Student: Let's start with a tryptophan. It lies on a strand of our target, the DUF7718 domain-containing protein, close to a second tryptophan on a helix, and a nanobody is modelled against both. Here are the two starting sequences, numbered sequentially along each chain.

Target: MAEKRYLLPVWTDTRIRHYHRTEGRRIVEFSLQLEVEVQGAWREVIRYDTAHDFAHIDRFTLPGKRRKERLELEYAEALTRAERDLKHNWYAYRERFLRGEFP

Starting binder: QVQLQESGGGLVQTGGSLRLSCKASGRTFNIFVMAWSRQAPGKQREFVASIFWRDGDTYYSGSVKGRFTVSRDNAKETVYLQMNDLKPEDSAVYYCAALRVIEEDDPPGRASYWGRGTQVTVSS

A model of the two together, with the target as the first chain:
Amino acid sequence: MAEKRYLLPVWTDTRIRHYHRTEGRRIVEFSLQLEVEVQGAWREVIRYDTAHDFAHIDRFTLPGKRRKERLELEYAEALTRAERDLKHNWYAYRERFLRGEFP
Amino acid sequence: QVQLQESGGGLVQTGGSLRLSCKASGRTFNIFVMAWSRQAPGKQREFVASIFWRDGDTYYSGSVKGRFTVSRDNAKETVYLQMNDLKPEDSAVYYCAALRVIEEDDPPGRASYWGRGTQVTVSS
Repeated sequence: MAEKRYLLPVWTDTRIRHYHRTEGRRIVEFSLQLEVEVQGAWREVIRYDTAHDFAHIDRFTLPGKRRKERLELEYAEALTRAERDLKHNWYAYRERFLRGEFP
Repeated sequence: QVQLQESGGGLVQTGGSLRLSCKASGRTFNIFVMAWSRQAPGKQREFVASIFWRDGDTYYSGSVKGRFTVSRDNAKETVYLQMNDLKPEDSAVYYCAALRVIEEDDPPGRASYWGRGTQVTVSS
């Protein structure tokens, strides 16, 4: 029932786009996306979300390639993993993305 | 508005230590990250270290990891950068930044605020 949406800057050109929805204490949906500003536009780097009834990770390259991975975790644990991963690794992910590599 | 004031810069010999402070004032309630950056003459400003305001998690660039420690005192609204084992390549103007949460319904406003900087010079 409750939804939360906000932007969490980790650096001047790097941010985490945060969305989650809860019913009571249960996480029913979330999306956390690391974004990097390139030439005036915010680009998707890596996203954890719960689309299609399971948690998964999307990774993007600067040229536009996409790689998907299923995450075998309960949503609350997957959200916690996503938060820690993006907060801990944003710099490395940013650097790889800017070189045209997968984060 | 958030105002940031750095202090603690100076001249120090290679191998020495300095402690920088950054006091935040104004509307500080939604600060998400406090960060240190630095800029040497003719170079781009670079990330040095940051601390997540609420939980205290810290992150460091590879060039300073193991030598620098960022910390906070929420009651004083101050972040610190302890710099040990300083090297000539650490010479730069050091800037403090406050990065704030942007909620979907917030009024328009700045996501980041910067101090005026404090000079650190490491001599041979």

What holds them together?

Tutor: Target Trp11 is the greasy centre. The binder's Ala35, Phe47, Leu99 and Trp114 all pack against it, and Phe47 also reaches target Trp90 and Tyr91. Further along the strand, CDR3 pairs backbone to backbone with target Leu7 and Arg5, through Ile102 and Glu104. On the helix, target Lys87 forms salt bridges with Asp55 and Asp57 of CDR2. Structures and binding changes alike are computed here; nobody has measured them.

Student: The first mutant carries F32I and R100L. Phe32, in CDR1, packs on target Leu8 and Pro9, while Arg100, in CDR3, only grazes Leu7 and Pro9. What happens?

Tutor: It ranks worse, so the template is unchanged. Ile32 keeps Leu8 but loses Pro9, and Leu100 adds little. A likely reason is that isoleucine is smaller than phenylalanine and covers less of this greasy surface, though the two mutations aren't separated.

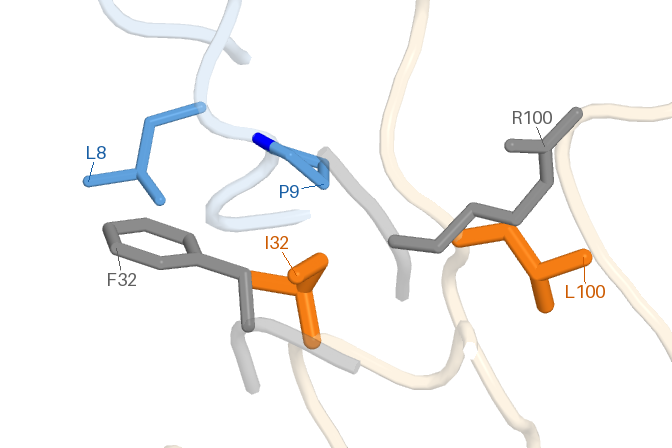
F32I and R100L beside target Leu8 and Pro9, with old side chains in gray, new ones in orange and the target's residues in blue. Only one of the repeated predictions is pictured each time, with dashes for its possible hydrogen bonds; only those that persist from model to model count as bonds in the text.

Student: Next, L99K with I102V. Leu99 sits in CDR3 against target Pro9, Val10 and Trp11; Ile102 packs on Leu7 and pairs with its backbone.

Tutor: That mutant is predicted to bind far worse, and we keep the template. The model finds no reliable placement for it, so there are no new contacts to read. Lysine's charge probably suits a greasy pocket badly, but I102V may contribute too.

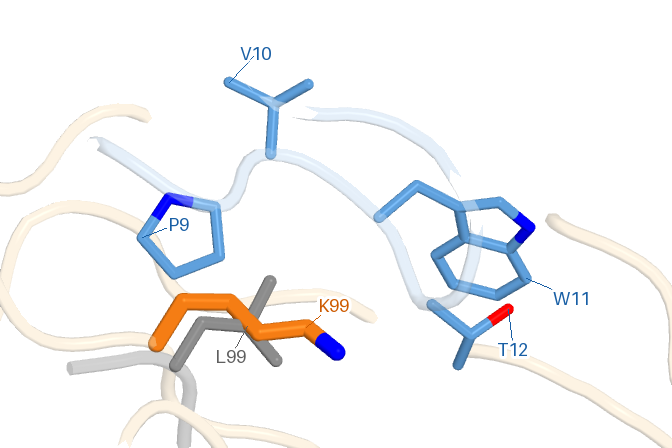
L99K, drawn with target Pro9, Val10, Trp11 and Thr12.

Student: What about L99V plus V101E? Val101 is the CDR3 residue that packs on target Tyr6 and Leu8.

Tutor: The modelled interface deteriorates badly, again without a trustworthy pose. The template stands. I'd suspect the glutamate, which brings a charge to a spot where valine met Leu8 and the ring of Tyr6. The pair was never split, so that remains a suspicion.

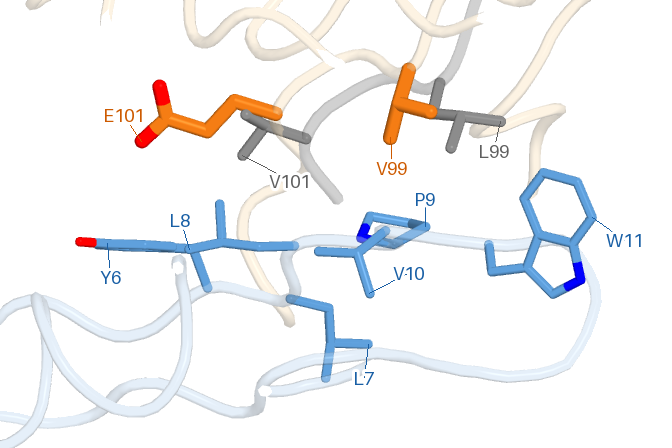
L99V and V101E, drawn with target residues Tyr6 through Trp11.

Student: Now a single mutation, D57Y in CDR2. Asp57 has a salt bridge with target Lys87. Does the swap pay?

Tutor: It does: this mutant ranks better and becomes the new template, carrying Tyr57 forward. Tyr57 merely brushes Lys87 in this model, while neighbouring Tyr59 shifts its packing from Lys87 to Tyr91. Asp55 still pairs with Lys87, which may be why the lost charge is affordable. The contacts don't fully explain the gain.

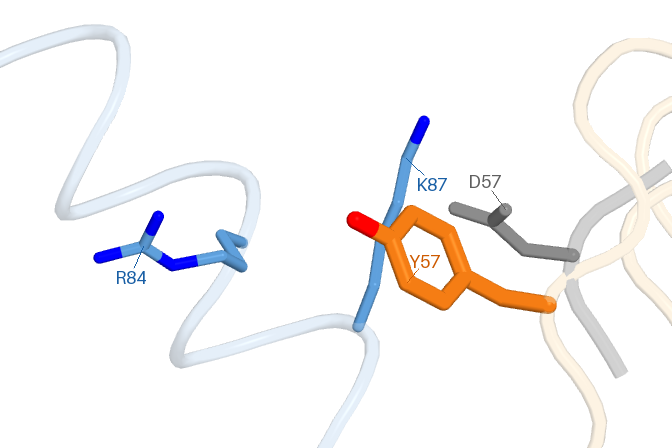
D57Y, drawn with target Arg84 and Lys87.

Student: On that template, try L99I and E104Q. Leu99 still packs on Pro9, Val10 and Trp11, and Glu104 pairs with the backbone of target Arg5 and packs on it.

Tutor: This one is predicted to bind far worse, and Tyr57 alone is kept. With no dependable pose, the contacts can't say which mutation hurts. Glutamine does lack the negative charge that could attract Arg5, which is one possible factor.

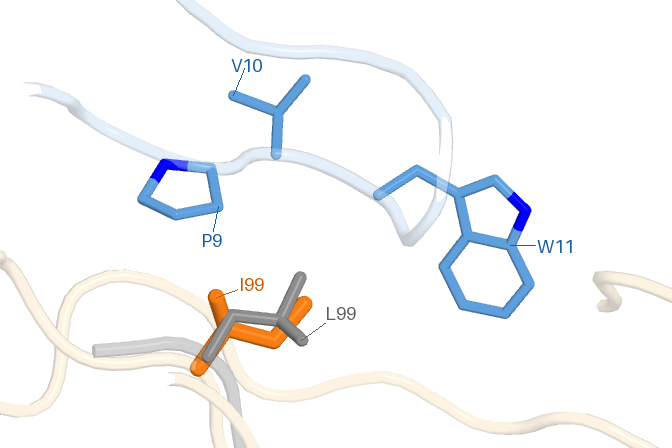
L99I, drawn with target Pro9, Val10 and Trp11.

Student: Then L99T by itself, from the same leucine and the same three neighbours?

Tutor: It ranks about level with the template, which is retained. Thr99 gives up Val10 and Trp11 but packs on Pro9 and makes a side-chain hydrogen bond to that residue's backbone. Perhaps the new polar contact offsets the lost greasy ones.

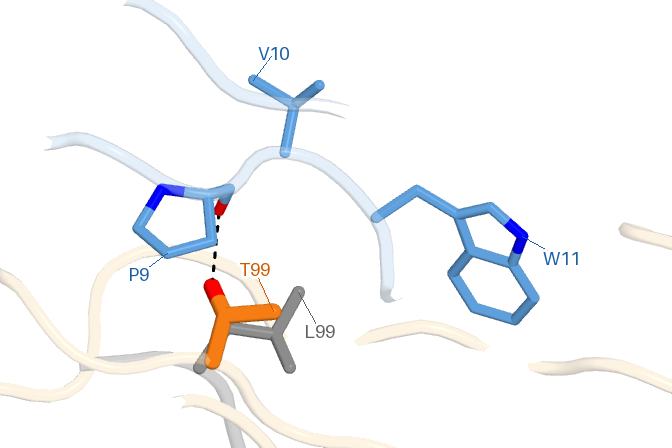
L99T, drawn with target Pro9, Val10 and Trp11.

Student: The next mutant joins V33T in CDR1 to E104Y in CDR3. Val33 lightly touches target Pro9 and Val10; Glu104 pairs with Arg5's backbone and packs on its side chain.

Tutor: The modelled interface improves, and both mutations enter the template. Thr33 packs on Val10, and its side chain hydrogen-bonds to the backbone of Pro9. Tyr104 keeps the Arg5 pairing, adds packing on Leu7 and a hydrogen bond to target Arg17. Tyr59 also gains a hydrogen bond to Lys87's backbone. The extra polar contacts plausibly help, but the credit can't be divided.

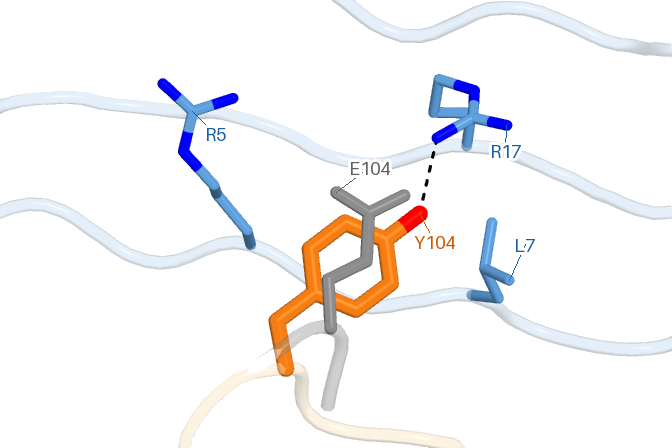
E104Y, drawn with target Arg5, Leu7 and Arg17.

Student: What if we touch a residue that doesn't touch the target? A111P changes an alanine late in CDR3 that has no steady target contact.

Tutor: It is predicted to bind worse, so Ala111 stays. Pro111 makes no contact either, yet Phe32 loses Leu8 and Pro9, and Phe47 loses Tyr91. Proline restricts the backbone, so it may disturb the loop and, indirectly, its surroundings.

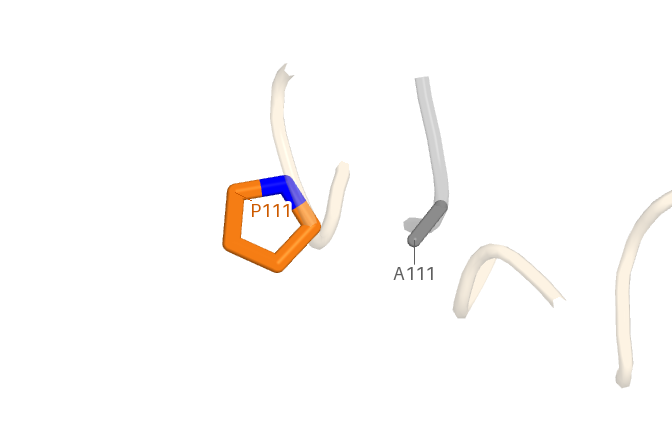
A111P, at a position with no target residue close enough to draw.

Student: Back to CDR2, with Y57W and Y59F together. Tyr57 now packs on target Lys87 and His88. Tyr59 packs on those two and Trp90, and its side chain hydrogen-bonds to Lys87's backbone.

Tutor: The mutant ranks worse, and both tyrosines remain. Trp57 holds the same two neighbours, and Phe59 packs on His88, Trp90 and Tyr91. But phenylalanine has no hydroxyl, so the hydrogen bond to Lys87 goes, a probable part of the cost. Phe32 and Phe47 lose contacts as well.

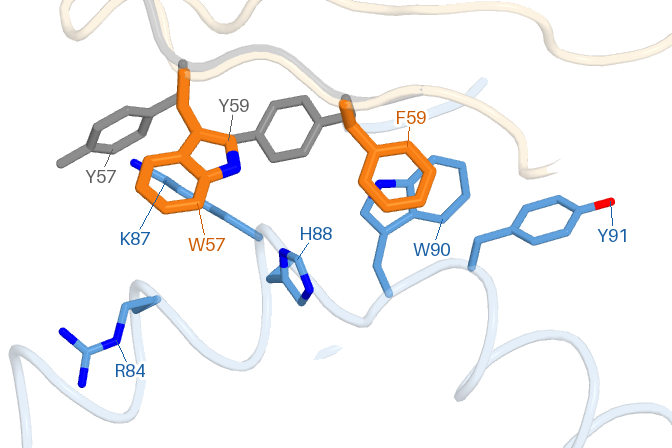
Y57W and Y59F, with the old binder laid onto the new pose, near target Arg84, Lys87, His88, Trp90 and Tyr91.

Student: Consider L99E with I102L. In the current template Leu99 packs on Pro9 and Trp11, and Ile102 packs on Leu7 besides pairing with its backbone.

Tutor: Binding is predicted to be far worse; no change to the template. Glu99 still lies against Pro9 and Trp11, and Leu102 keeps the backbone pairing but loses its packing on Leu7. A negative charge against such greasy neighbours is a likely penalty, with I102L possibly adding to it.

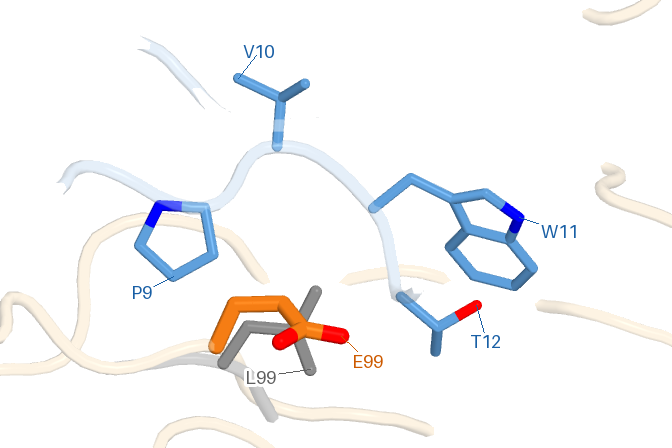
L99E, drawn with target Pro9, Val10, Trp11 and Thr12.

Student: And T33L with I102Y? Thr33 has that hydrogen bond to Pro9's backbone and packs on Val10, while Ile102 does its usual work at Leu7.

Tutor: This mutant ranks far worse, leaving Thr33 and Ile102 in place. Leu33 packs on Val10 but cannot make the hydrogen bond. Tyr102 keeps both Leu7 contacts, yet Tyr59 and Tyr104 lose their hydrogen bonds to Lys87 and Arg17. Losing threonine's polar group may matter, but so may tyrosine's bulk.

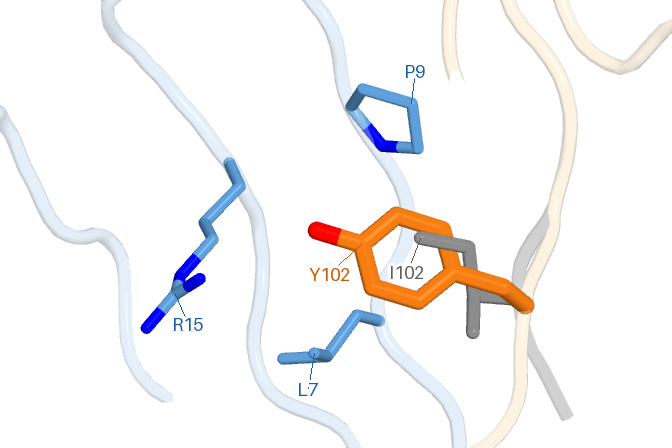
I102Y, drawn with target Leu7, Pro9 and Arg15.

Student: Next come R100K and Y104E. Arg100 grazes Leu7 and Pro9. Tyr104 pairs with Arg5's backbone, packs on Arg5 and Leu7, and hydrogen-bonds to Arg17.

Tutor: Worse again, by prediction, and the template holds. Lys100 behaves like the arginine. Glu104 regains a salt bridge with Arg5 but gives up Leu7 and Arg17, and Phe32 and Phe47 lose contacts elsewhere. The salt bridge apparently doesn't repay those losses.

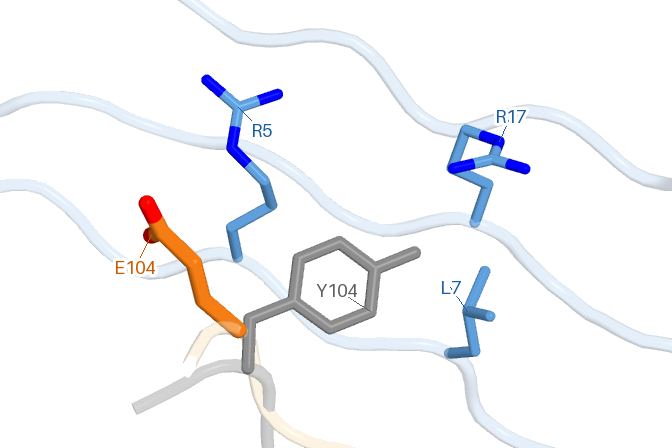
Y104E, drawn with target Arg5, Leu7 and Arg17.

Student: S50L is a lone mutation in CDR2, where Ser50 only skims target Val10 and Trp90. Could a greasy side chain fill in there?

Tutor: It packs on both, but the mutant is predicted to bind far worse, so Ser50 is kept. Phe32 loses Leu8 and Pro9, and Thr33 loses its hydrogen bond to Pro9. Leucine's extra size probably pushes the binder out of its best fit.

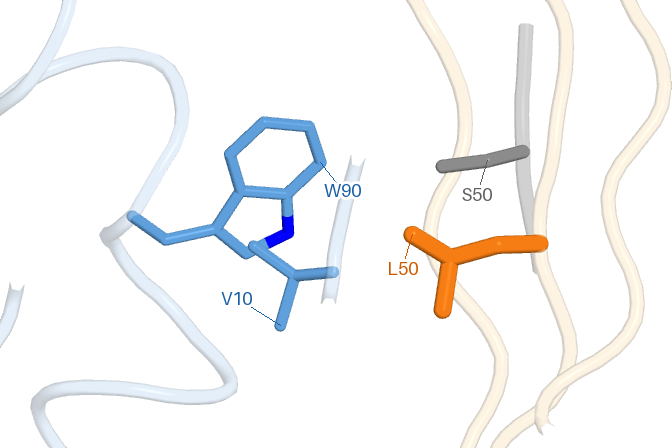
S50L, drawn with target Val10 and Trp90.

Student: Then S50F with F52W, two larger rings? Phe52, also in CDR2, packs on Val10 and Lys87.

Tutor: The modelled interface deteriorates sharply, to the point that no pose can be trusted, and neither mutation is adopted. Excess bulk is the natural suspect, as with leucine at 50, though F52W is not tested alone.

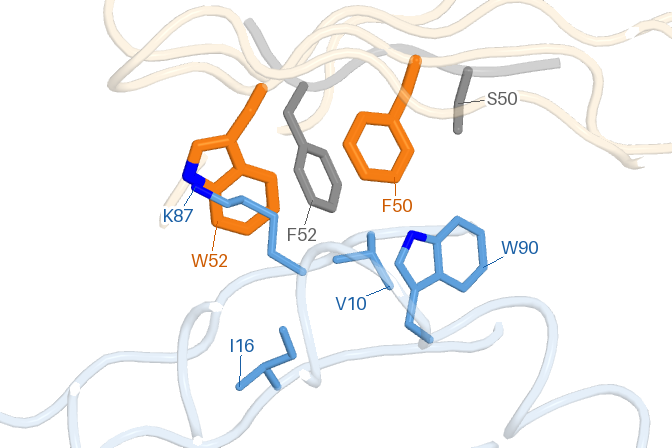
S50F and F52W, drawn with target Val10, Ile16, Lys87 and Trp90.

Student: D55W and L99I: the first replaces the aspartate in the salt bridge with Lys87, the second the leucine on Pro9 and Trp11.

Tutor: Far worse, according to the predictions, and the template survives intact. There is no credible pose to inspect. Tryptophan can't replace aspartate's negative charge opposite Lys87, which likely hurts, but L99I clouds the reading.

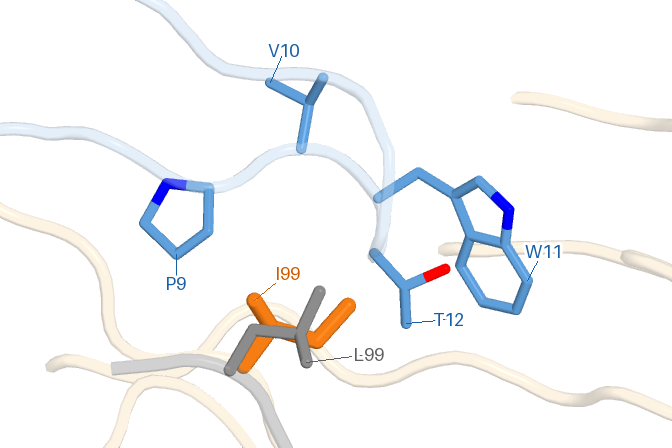
L99I, with the variant laid onto the earlier design's pose, near target Pro9, Val10, Trp11 and Thr12.

Student: Now Y59H and Y104K. Tyr59 hydrogen-bonds to Lys87's backbone and packs on Lys87, His88 and Trp90; Tyr104 has its Arg5, Leu7 and Arg17 contacts.

Tutor: This mutant ranks better, and His59 and Lys104 both join the template. His59 keeps the hydrogen bond to Lys87's backbone, adds one to Trp90 and packs there. Lys104 keeps only its Arg5 contacts. The second hydrogen bond may favor histidine; a lysine beside an arginine has no obvious charge benefit, and the contacts don't explain it.

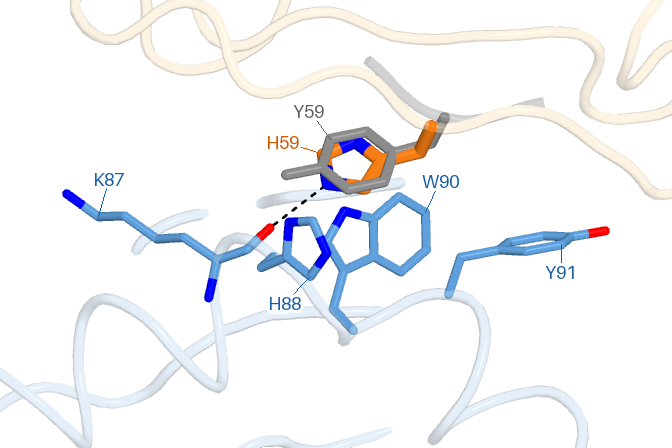
Y59H, drawn with target Lys87, His88, Trp90 and Tyr91.

Student: What do A35S and Y57K do? Ala35, in CDR1, packs on Trp11, and Tyr57 on Lys87 and His88.

Tutor: Together they are predicted to bind worse, and the template keeps Ala35 and Tyr57. Ser35 still packs on Trp11, but Trp114 loses it. Lys57 retains His88 and drops Lys87, plausibly because two positive charges repel.

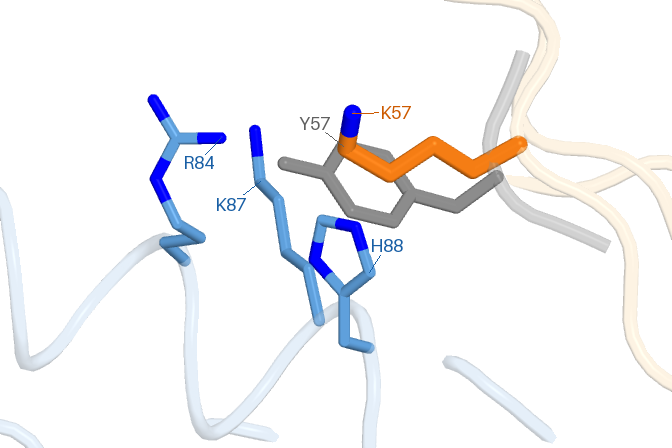
Y57K, drawn with target Arg84, Lys87 and His88.

Student: Last, S50Y with Y57R. Ser50 just skims Trp90, and Tyr57 is as before.

Tutor: It ranks far worse, with no reliable pose, and the template stays put. Tyrosine's bulk at 50 and arginine's positive charge near Lys87 are both plausible causes.

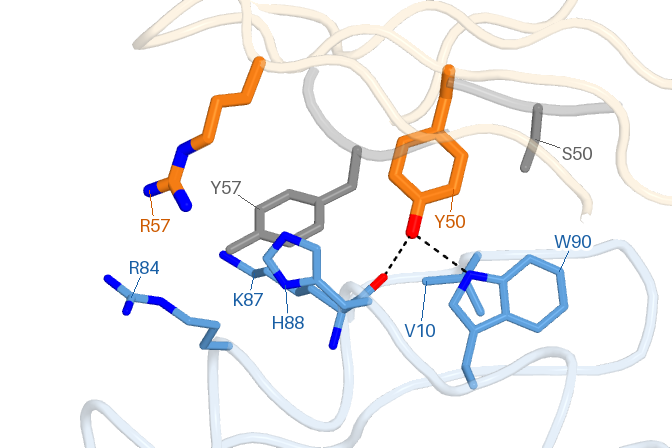
S50Y and Y57R, drawn with target Val10, Arg84, Lys87, His88 and Trp90.

Student: So which design finishes on top?

Tutor: The one with V33T, D57Y, Y59H and E104K relative to the start, and it is predicted to bind far better than that start.

Final binder: QVQLQESGGGLVQTGGSLRLSCKASGRTFNIFTMAWSRQAPGKQREFVASIFWRDGYTHYSGSVKGRFTVSRDNAKETVYLQMNDLKPEDSAVYYCAALRVIEKDDPPGRASYWGRGTQVTVSS

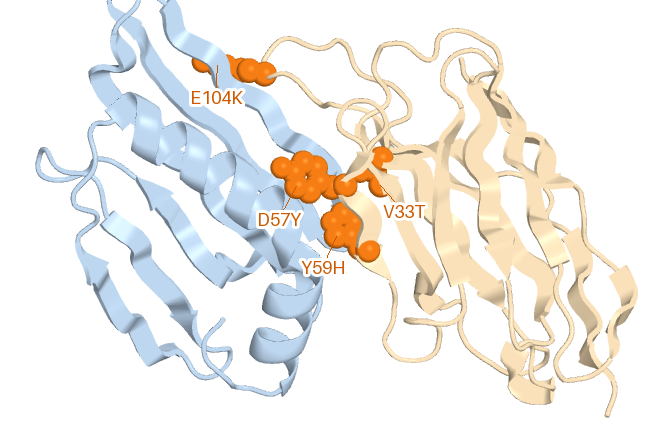
The whole final complex, target in pale blue and binder in pale orange, with the side chains that differ from the start as orange spheres.

Student: What does this target want from a binder, then?

Tutor: The predictions favor a greasy core around Trp11, built by Ala35, Phe47, Leu99 and Trp114, with Phe32 covering Leu8 and Pro9. At 99, threonine alone is tolerated; the charged replacements fare far worse, though always with a partner mutation. Ile102 and Val101 look best left greasy, with the same caveat.

Around that core, they favor side chains that can hydrogen-bond to the target's backbone: threonine at 33 and histidine at 59. Opposite Lys87, keep Asp55 and put tyrosine at 57; lysine and arginine there appear only in losing pairs. Position 104 is less clear: tyrosine and lysine each arrive in a winning pair, so neither has proved itself alone.

Avoid bulk at 50, where leucine alone is costly and both aromatic rings sit in failing pairs. Avoid proline at 111, too: a residue can matter without touching the target.